The binder covers a surface made mostly of β-strands on its target, a DUF3558 domain-containing protein from Actinokineospora. Arginines and lysines crowd one part of this surface. Small polar residues and an aspartate lie beside them, and tyrosine, leucine and a helix-borne isoleucine offer nonpolar contact.

Target sequence: MSTTATTPVAAIDPCEWLPDSVVRELEITTPARPKKLKAGASCRWRAEKPVIADSFSIDITYYQDRGLTDFKGDQPRTPVRVGQHEGFQTLDDSKTGCVVALGLTDTSSVDIYVLGGPESQWCATANTVANQVESKVP

Starting minibinder, 78 residues: MKEFIFNYNGFDVEVVKFEDGYKVYIQAIDPDSNLKRFIEQKNLNLDKIFSFLDEEKGKKLSTKEKKKIISEMKEALK

Structure prediction before any mutation:
């Protein structure tokens, strides 16, 4: 077995952060889909039911160069604390889901974005995911 | 569940077919854009989605490129 040391030591991949127990609890039906950003990485899971109203998605996005103060959205922000990370909870501007955004440094952040499903569960699900992945966030 | 994923001027677009409609997930890949959007349509109309993305980007794809995406999407979601 050999691991070469010629590549960067760490590649951040949010797809590795969601525990299997959370995948089962949320009844996620799709494989994790990674997405590479120019300065970060994102991962999407979907919990899909036969009809739209019951289906939702979860995006976990790491922003390497974007802190909490760079978050763009006009909806009210409720302060939250997840583990040792400070942040806020907010609806998206289209009111189709909920974001929990956590500060990592002054210039980096992670957000958990739950889209769709029952409106009463948007932020609850986003907070559940945030609490479950906080220990794996850099 | 049937889906079609494409890139549109630096947006990741994922169209998912449901029994009662479609969801269109949009995420900007460009670090200077914050767009994450979810759009529901009972009857899929990609031209409406393209118009929205053209406005967000400030430029548009050609008619030929748009028609190719529509054709590929229709085949994938058949």

The structures and effects here are computed: each verdict rests on a predicted interface, with no assay behind it. Every candidate carries one binder mutation and is compared with the running best, initially the starting sequence.

Is the F38A candidate predicted to bind more poorly than the running best, or more strongly? More strongly. On the binder's fourth strand, Phe38 rests against target Thr96 and Leu115. Alanine still touches Leu115, and its backbone makes a hydrogen bond to Thr96. Elsewhere, binder Lys23 gains a hydrogen bond to the backbone of target Ile52, while binder Glu19 lets go of target Pro50. The smaller side chain may allow the sheet to settle differently. F38A is carried forward.

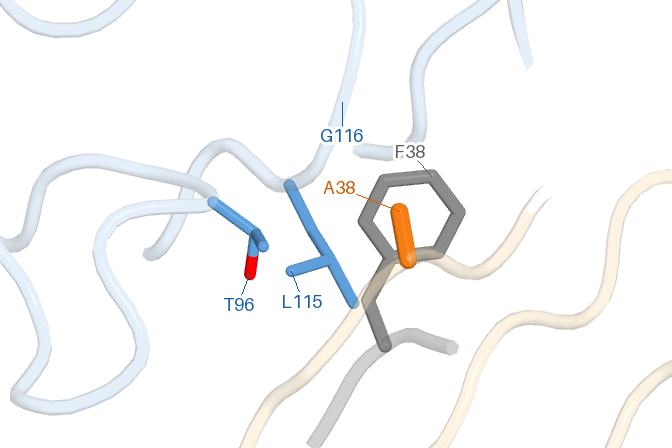
F38A, with the old side chain in gray, the new one in orange, and target Thr96, Leu115 and Gly116 in blue. These views use one predicted model apiece and draw its polar contacts as dashes; a bond that most other predictions lack is treated as absent in the text.

Is predicted binding gained or reduced with I26Q? Greatly reduced. Ile26, on the binder's third strand, only grazes target Leu115, and glutamine finds no lasting partner. Binder Asp12 also loses its salt bridges to target Arg33 and Arg44, though it gains one to Lys35. Since position 26 has so little direct contact, the isoleucine probably supports the binder's own fold in a way that a polar residue cannot. Ile26 stays.

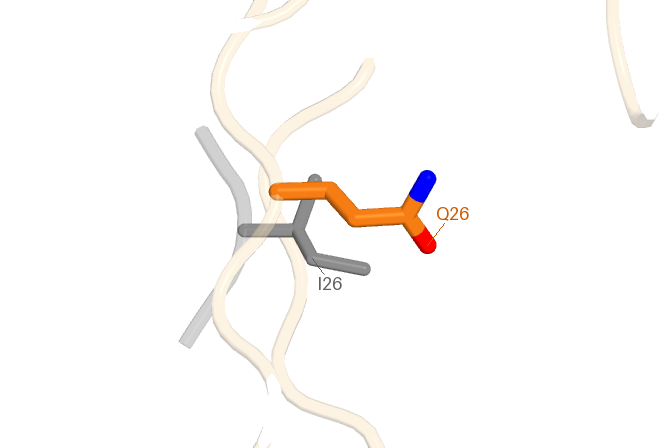
I26Q, with no target residue near enough to be drawn.

Should E40F go into an affinity-maturation round? It is optional, as predicted binding seems unaffected. Glu40, on the binder's fourth strand, lies against target Ile52, and phenylalanine does the same. An aromatic ring might seem a better match for isoleucine, but the carbon stem of glutamate may already supply what this contact can use. The running best keeps Glu40.

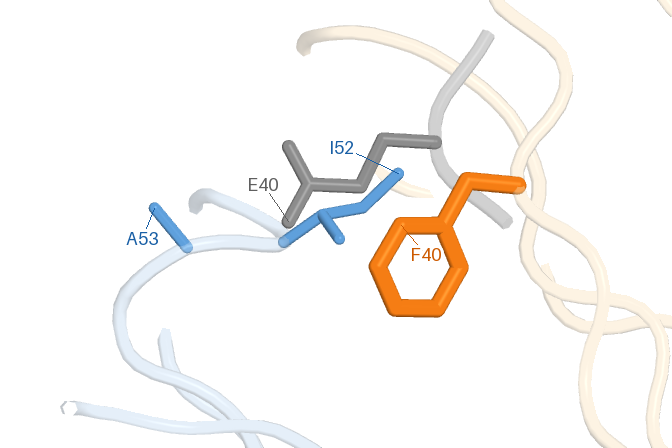
E40F beside target Ile52 and Ala53.

Does E3D push the modelled affinity up or down? Neither direction, it seems. Glu3, on the binder's first strand, forms a salt bridge with target Arg46. The shorter aspartate preserves it, although it sits near the like charge of target Glu48. Either acid appears able to reach the arginine, and the mutation is not taken up.

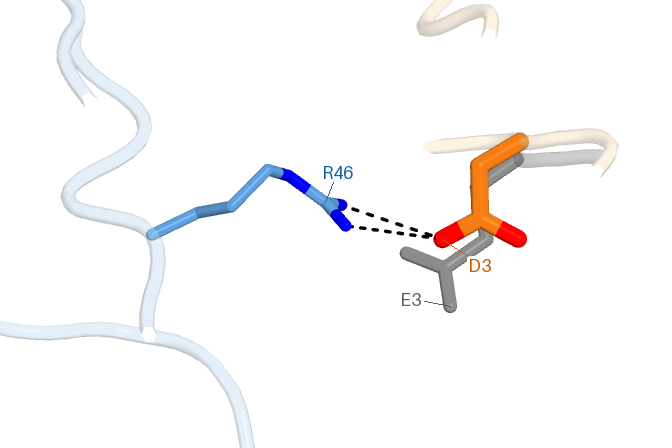
E3D with target Arg46.

Would the I29L candidate be expected to bind more poorly than the running best, or more strongly? The prediction is for stronger binding. Ile29 sits in a binder loop and touches target Leu37, whereas leucine leans on target Lys35. Binder Asp12 gains a salt bridge to that lysine, and binder Lys36 loses one to target Asp111. Moving the branch point of the side chain may improve its fit against the lysine's nonpolar stem. I29L joins F38A in the running best.

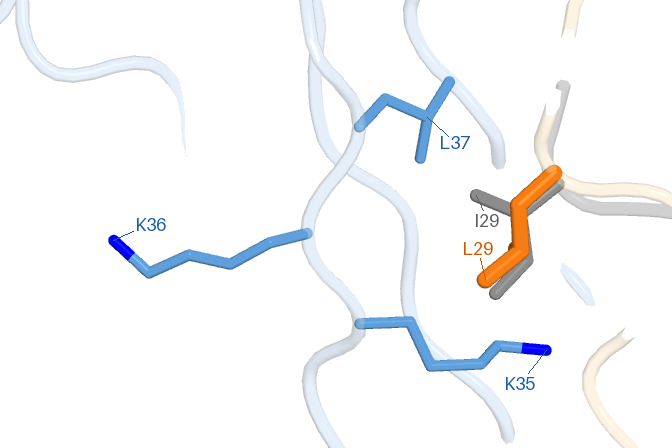
I29L near target Lys35, Lys36 and Leu37.

With V16A, is computed binding gained or reduced? Reduced. Val16, on the binder's second strand, presses against target Arg46, which alanine hardly reaches. The backbone hydrogen bond from binder Ala38 to target Thr96 also disappears. Valine plausibly supports the long arginine side chain while neighbouring binder acids engage its charged tip. Val16 is retained.

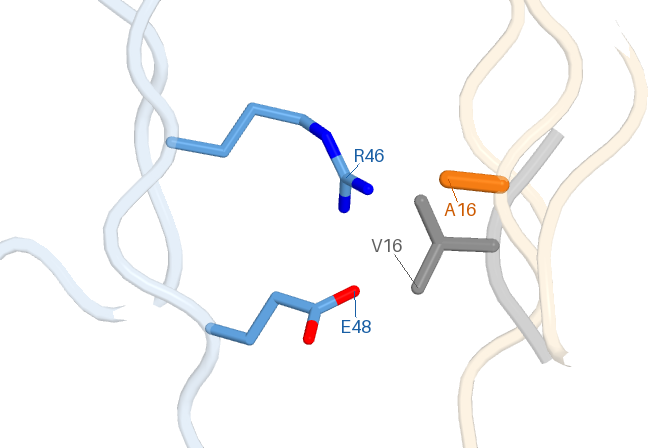
V16A next to target Arg46 and Glu48.

Does E14D belong in an affinity-maturation round? It could go in or stay out, since binding is predicted to be about the same. Glu14, on the binder's second strand, forms salt bridges with target Arg33, Arg44 and Arg46. Aspartate keeps these while giving up the packing against Arg46, which suggests that charge matters more here than length. Glu14 remains.

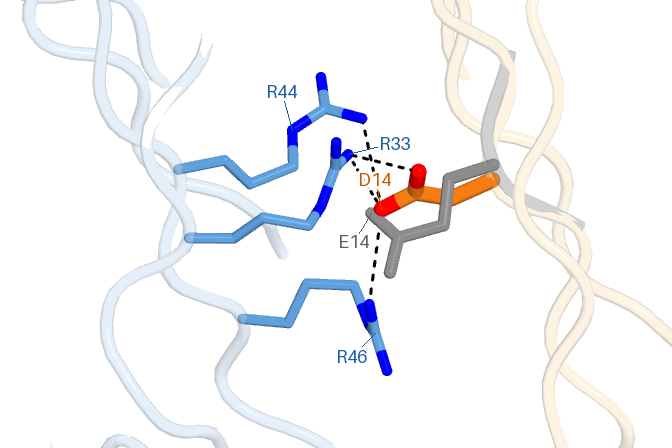
E14D among target Arg33, Arg44 and Arg46.

Which way does Q27M move the predicted affinity, up or down? Neither, apparently. From the binder's third strand, Gln27 makes hydrogen bonds to target Lys35, Ser42 and Thr61 and touches Asp59. Methionine retains only the Asp59 contact. A side chain of similar size may fill the space well enough to offset the missing hydrogen bonds. The running best is unchanged.

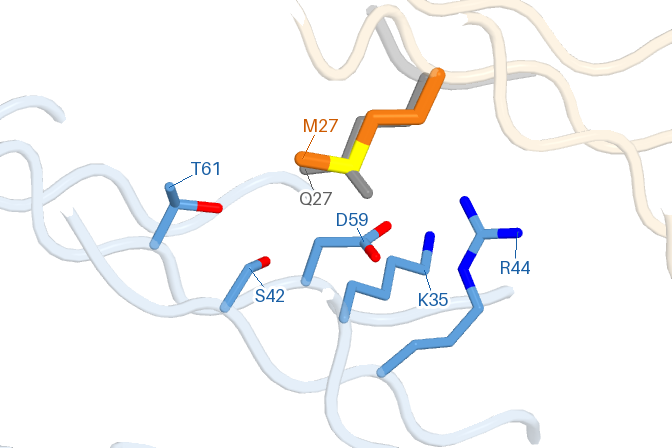
Q27M facing target Lys35, Ser42, Arg44, Asp59 and Thr61.

Is the Q27E candidate modelled as a poorer or a stronger binder than the running best? The two are comparable. Glutamate replaces the hydrogen bonds of binder Gln27 with a salt bridge to target Lys35, but it brings a negative charge close to target Asp59. Binder Asp12 meanwhile loses its own bridge to Lys35. The gains and costs may cancel, and Gln27 stays.

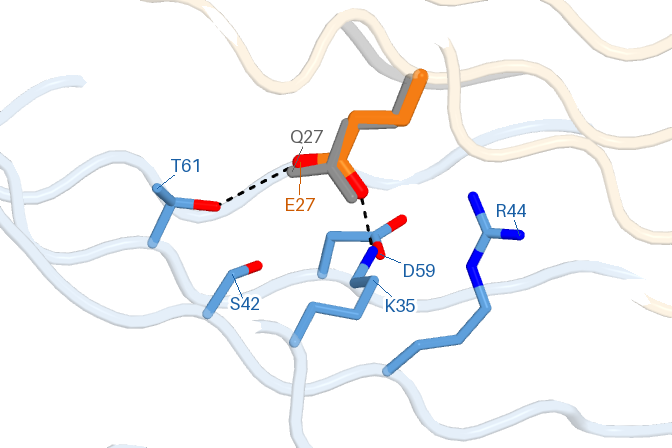
Q27E with target Lys35, Ser42, Arg44, Asp59 and Thr61.

Is binding expected to be gained or reduced with I5Q? Neither; the prediction is essentially unchanged. Ile5, on the binder's first strand, lies along target Arg33. Glutamine takes over that contact with no other shift at the interface, so the position does not seem to require a strictly hydrophobic residue. The running best keeps Ile5.

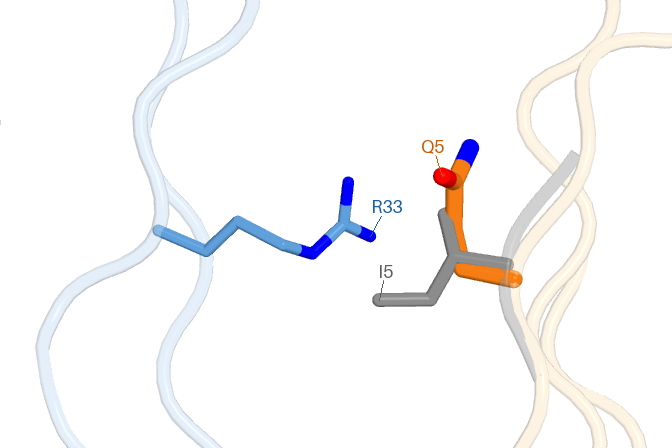
I5Q alongside target Arg33.

Should K36I go into an affinity-maturation round? Yes; it is predicted to boost binding. Lys36, on the binder's fourth strand, touches target Tyr113 and Leu115, but in the running best it no longer has a salt bridge to target Asp111. Isoleucine keeps the tyrosine and leucine contacts and adds one with target Asp59. A compact hydrophobic side chain probably suits this patch better than an unpaired charge does. K36I is carried forward with F38A and I29L.

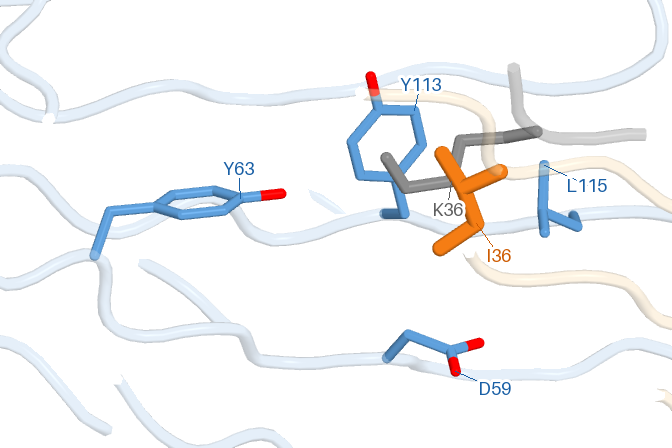
K36I near target Asp59, Tyr63, Tyr113 and Leu115.

Does A38F send the computed affinity up or down? It seems to do neither. By now, binder Ala38 only brushes target Thr96 and Leu115. Restoring phenylalanine fills out those contacts and reaches target Gly116, yet brings no clear benefit. Alanine's earlier advantage therefore appears to depend on the rest of the design, which has since changed at positions 29 and 36. Ala38 is kept.

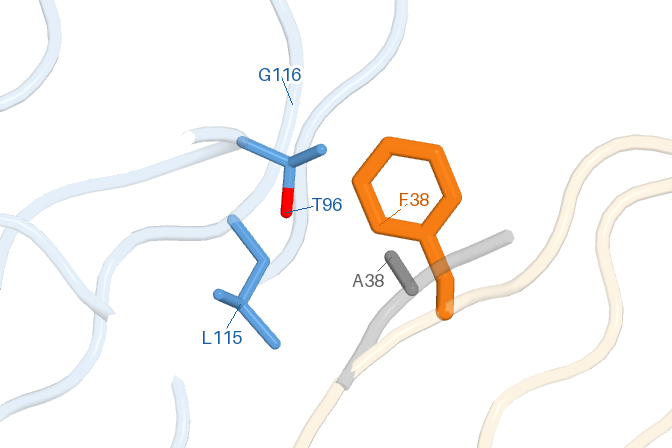
A38F beside target Thr96, Leu115 and Gly116.

Is the Q27G candidate predicted to bind more poorly than the running best, or more strongly? Far more poorly. The hydrogen bonds from binder Gln27 to target Lys35, Ser42 and Thr61 vanish, leaving only a faint contact with Arg44. Methionine gives up the same bonds without penalty in an earlier candidate, so their loss may not be the whole reason. Glycine probably also leaves a gap and loosens the third strand. The mutation is dropped.

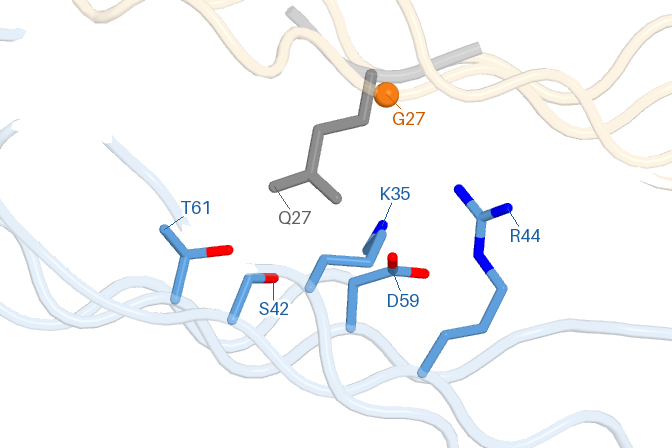
Q27G opposite target Lys35, Ser42, Arg44, Asp59 and Thr61.

Is modelled binding gained or reduced with D20W? Neither; it stays about level. Asp20, on the binder's third strand, sits against target Ile52. Tryptophan, for all its size, scarcely meets that residue, so its large nonpolar surface seems to go unused. Asp20 remains in the running best.

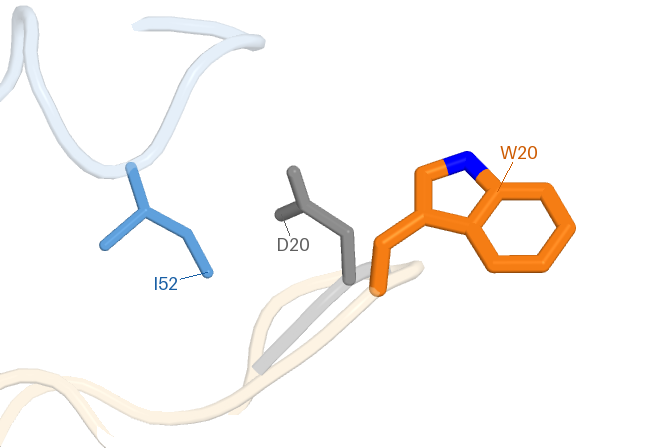
D20W with target Ile52.

Should Q27E, now on the design carrying Ile36, go into an affinity-maturation round? No; it is predicted to undermine binding. Glutamate keeps the glutamine's hydrogen bonds to target Ser42 and Thr61 and forms a salt bridge with Lys35, but again lies close to Asp59. One possible explanation is that binder Lys36 softens this repulsion in the earlier candidate, whereas a nonpolar Ile36 beside Asp59 cannot. Gln27 is retained.

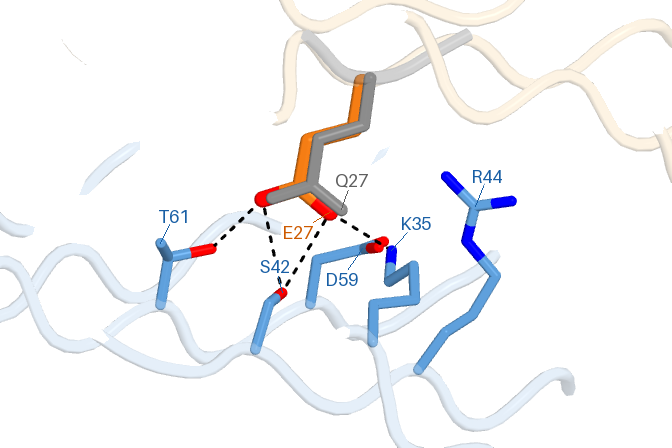
Q27E among target Lys35, Ser42, Arg44, Asp59 and Thr61.

Would you expect D12E to push affinity up or down? Down, according to the prediction. Asp12, on the binder's second strand, forms salt bridges with target Arg33 and Arg44 and touches Lys35. Glutamate keeps all of this and adds a bridge to Lys35, so the contacts do not explain the decline. Asp12 stays.

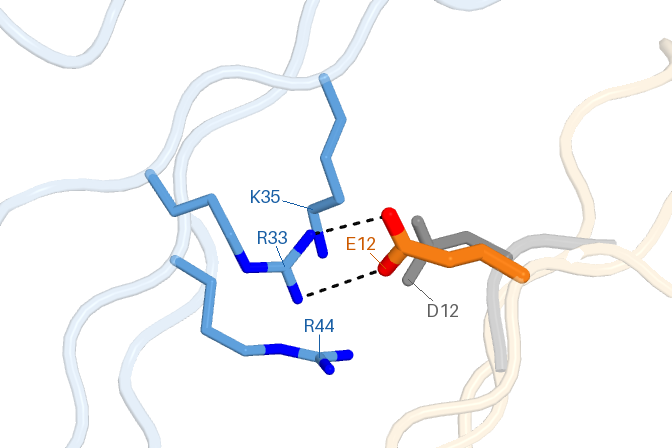
D12E facing target Arg33, Lys35 and Arg44.

Is the D20N candidate computed to bind more poorly or more strongly than the running best? Predicted binding is comparable. Asparagine removes the charge from this third-strand position of the binder and loosens its contact with target Ile52. Together with the tryptophan result, this suggests that neither the charge nor the contact contributes much. The mutation is not carried forward.

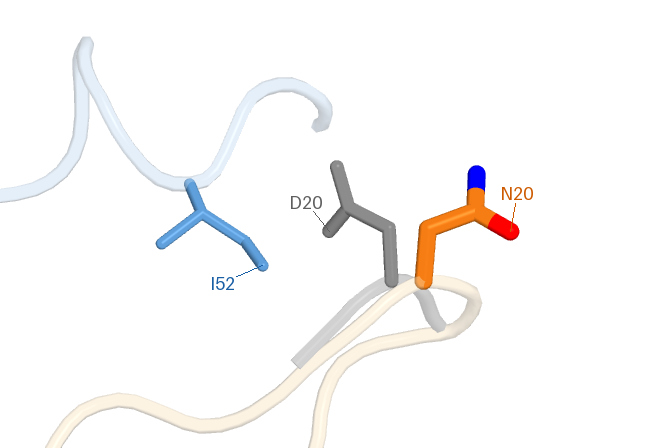
D20N next to target Ile52.

Is predicted binding gained or reduced with E40R? Neither; it is much the same. Arginine lies against target Ile52 just as binder Glu40 does. With acidic, aromatic and basic residues faring alike, this fourth-strand position seems to supply simple side-chain contact regardless of charge. Glu40 is kept.

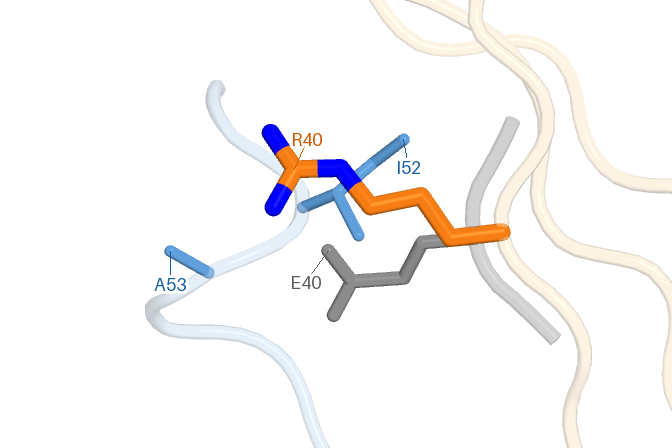
E40R near target Ile52 and Ala53.

The best design in the series combines I29L, K36I and F38A. It is predicted to bind far better than the starting design, and its interface is modelled with confidence.

Final sequence: MKEFIFNYNGFDVEVVKFEDGYKVYIQALDPDSNLIRAIEQKNLNLDKIFSFLDEEKGKKLSTKEKKKIISEMKEALK

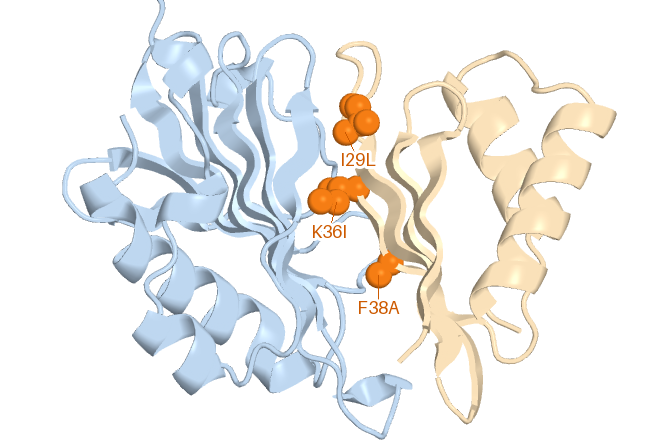
The whole final complex, with the target in pale blue, the binder in pale orange, and the side chains changed by I29L, K36I and F38A as orange spheres.

Against this target, the predictions favor a binder sheet that presents acids to the target's Arg33, Arg44 and Arg46. Binder positions 3, 12 and 14 supply them. Either aspartate or glutamate serves at 3 and 14, while 12 prefers aspartate. Binder Val16 and Tyr25 add packing against this arginine cluster. Position 27 appears to need a side chain that fills the space by target Lys35, Ser42 and Thr61, and neutral glutamine does so while making hydrogen bonds.

The predictions also favor leucine at binder position 29 and hydrophobic isoleucine at 36, the latter facing target Tyr113 and Leu115. With those in place, position 38 accepts alanine or phenylalanine. Binder positions 5, 20 and 40 tolerate the replacements tried, and aromatic bulk near target Ile52 brings no predicted gain. The binder changes to avoid are a polar glutamine in place of Ile26, trimming Val16 to alanine, lengthening Asp12 to glutamate, and giving position 27 either glycine or, once Ile36 is present, a negative charge beside target Asp59.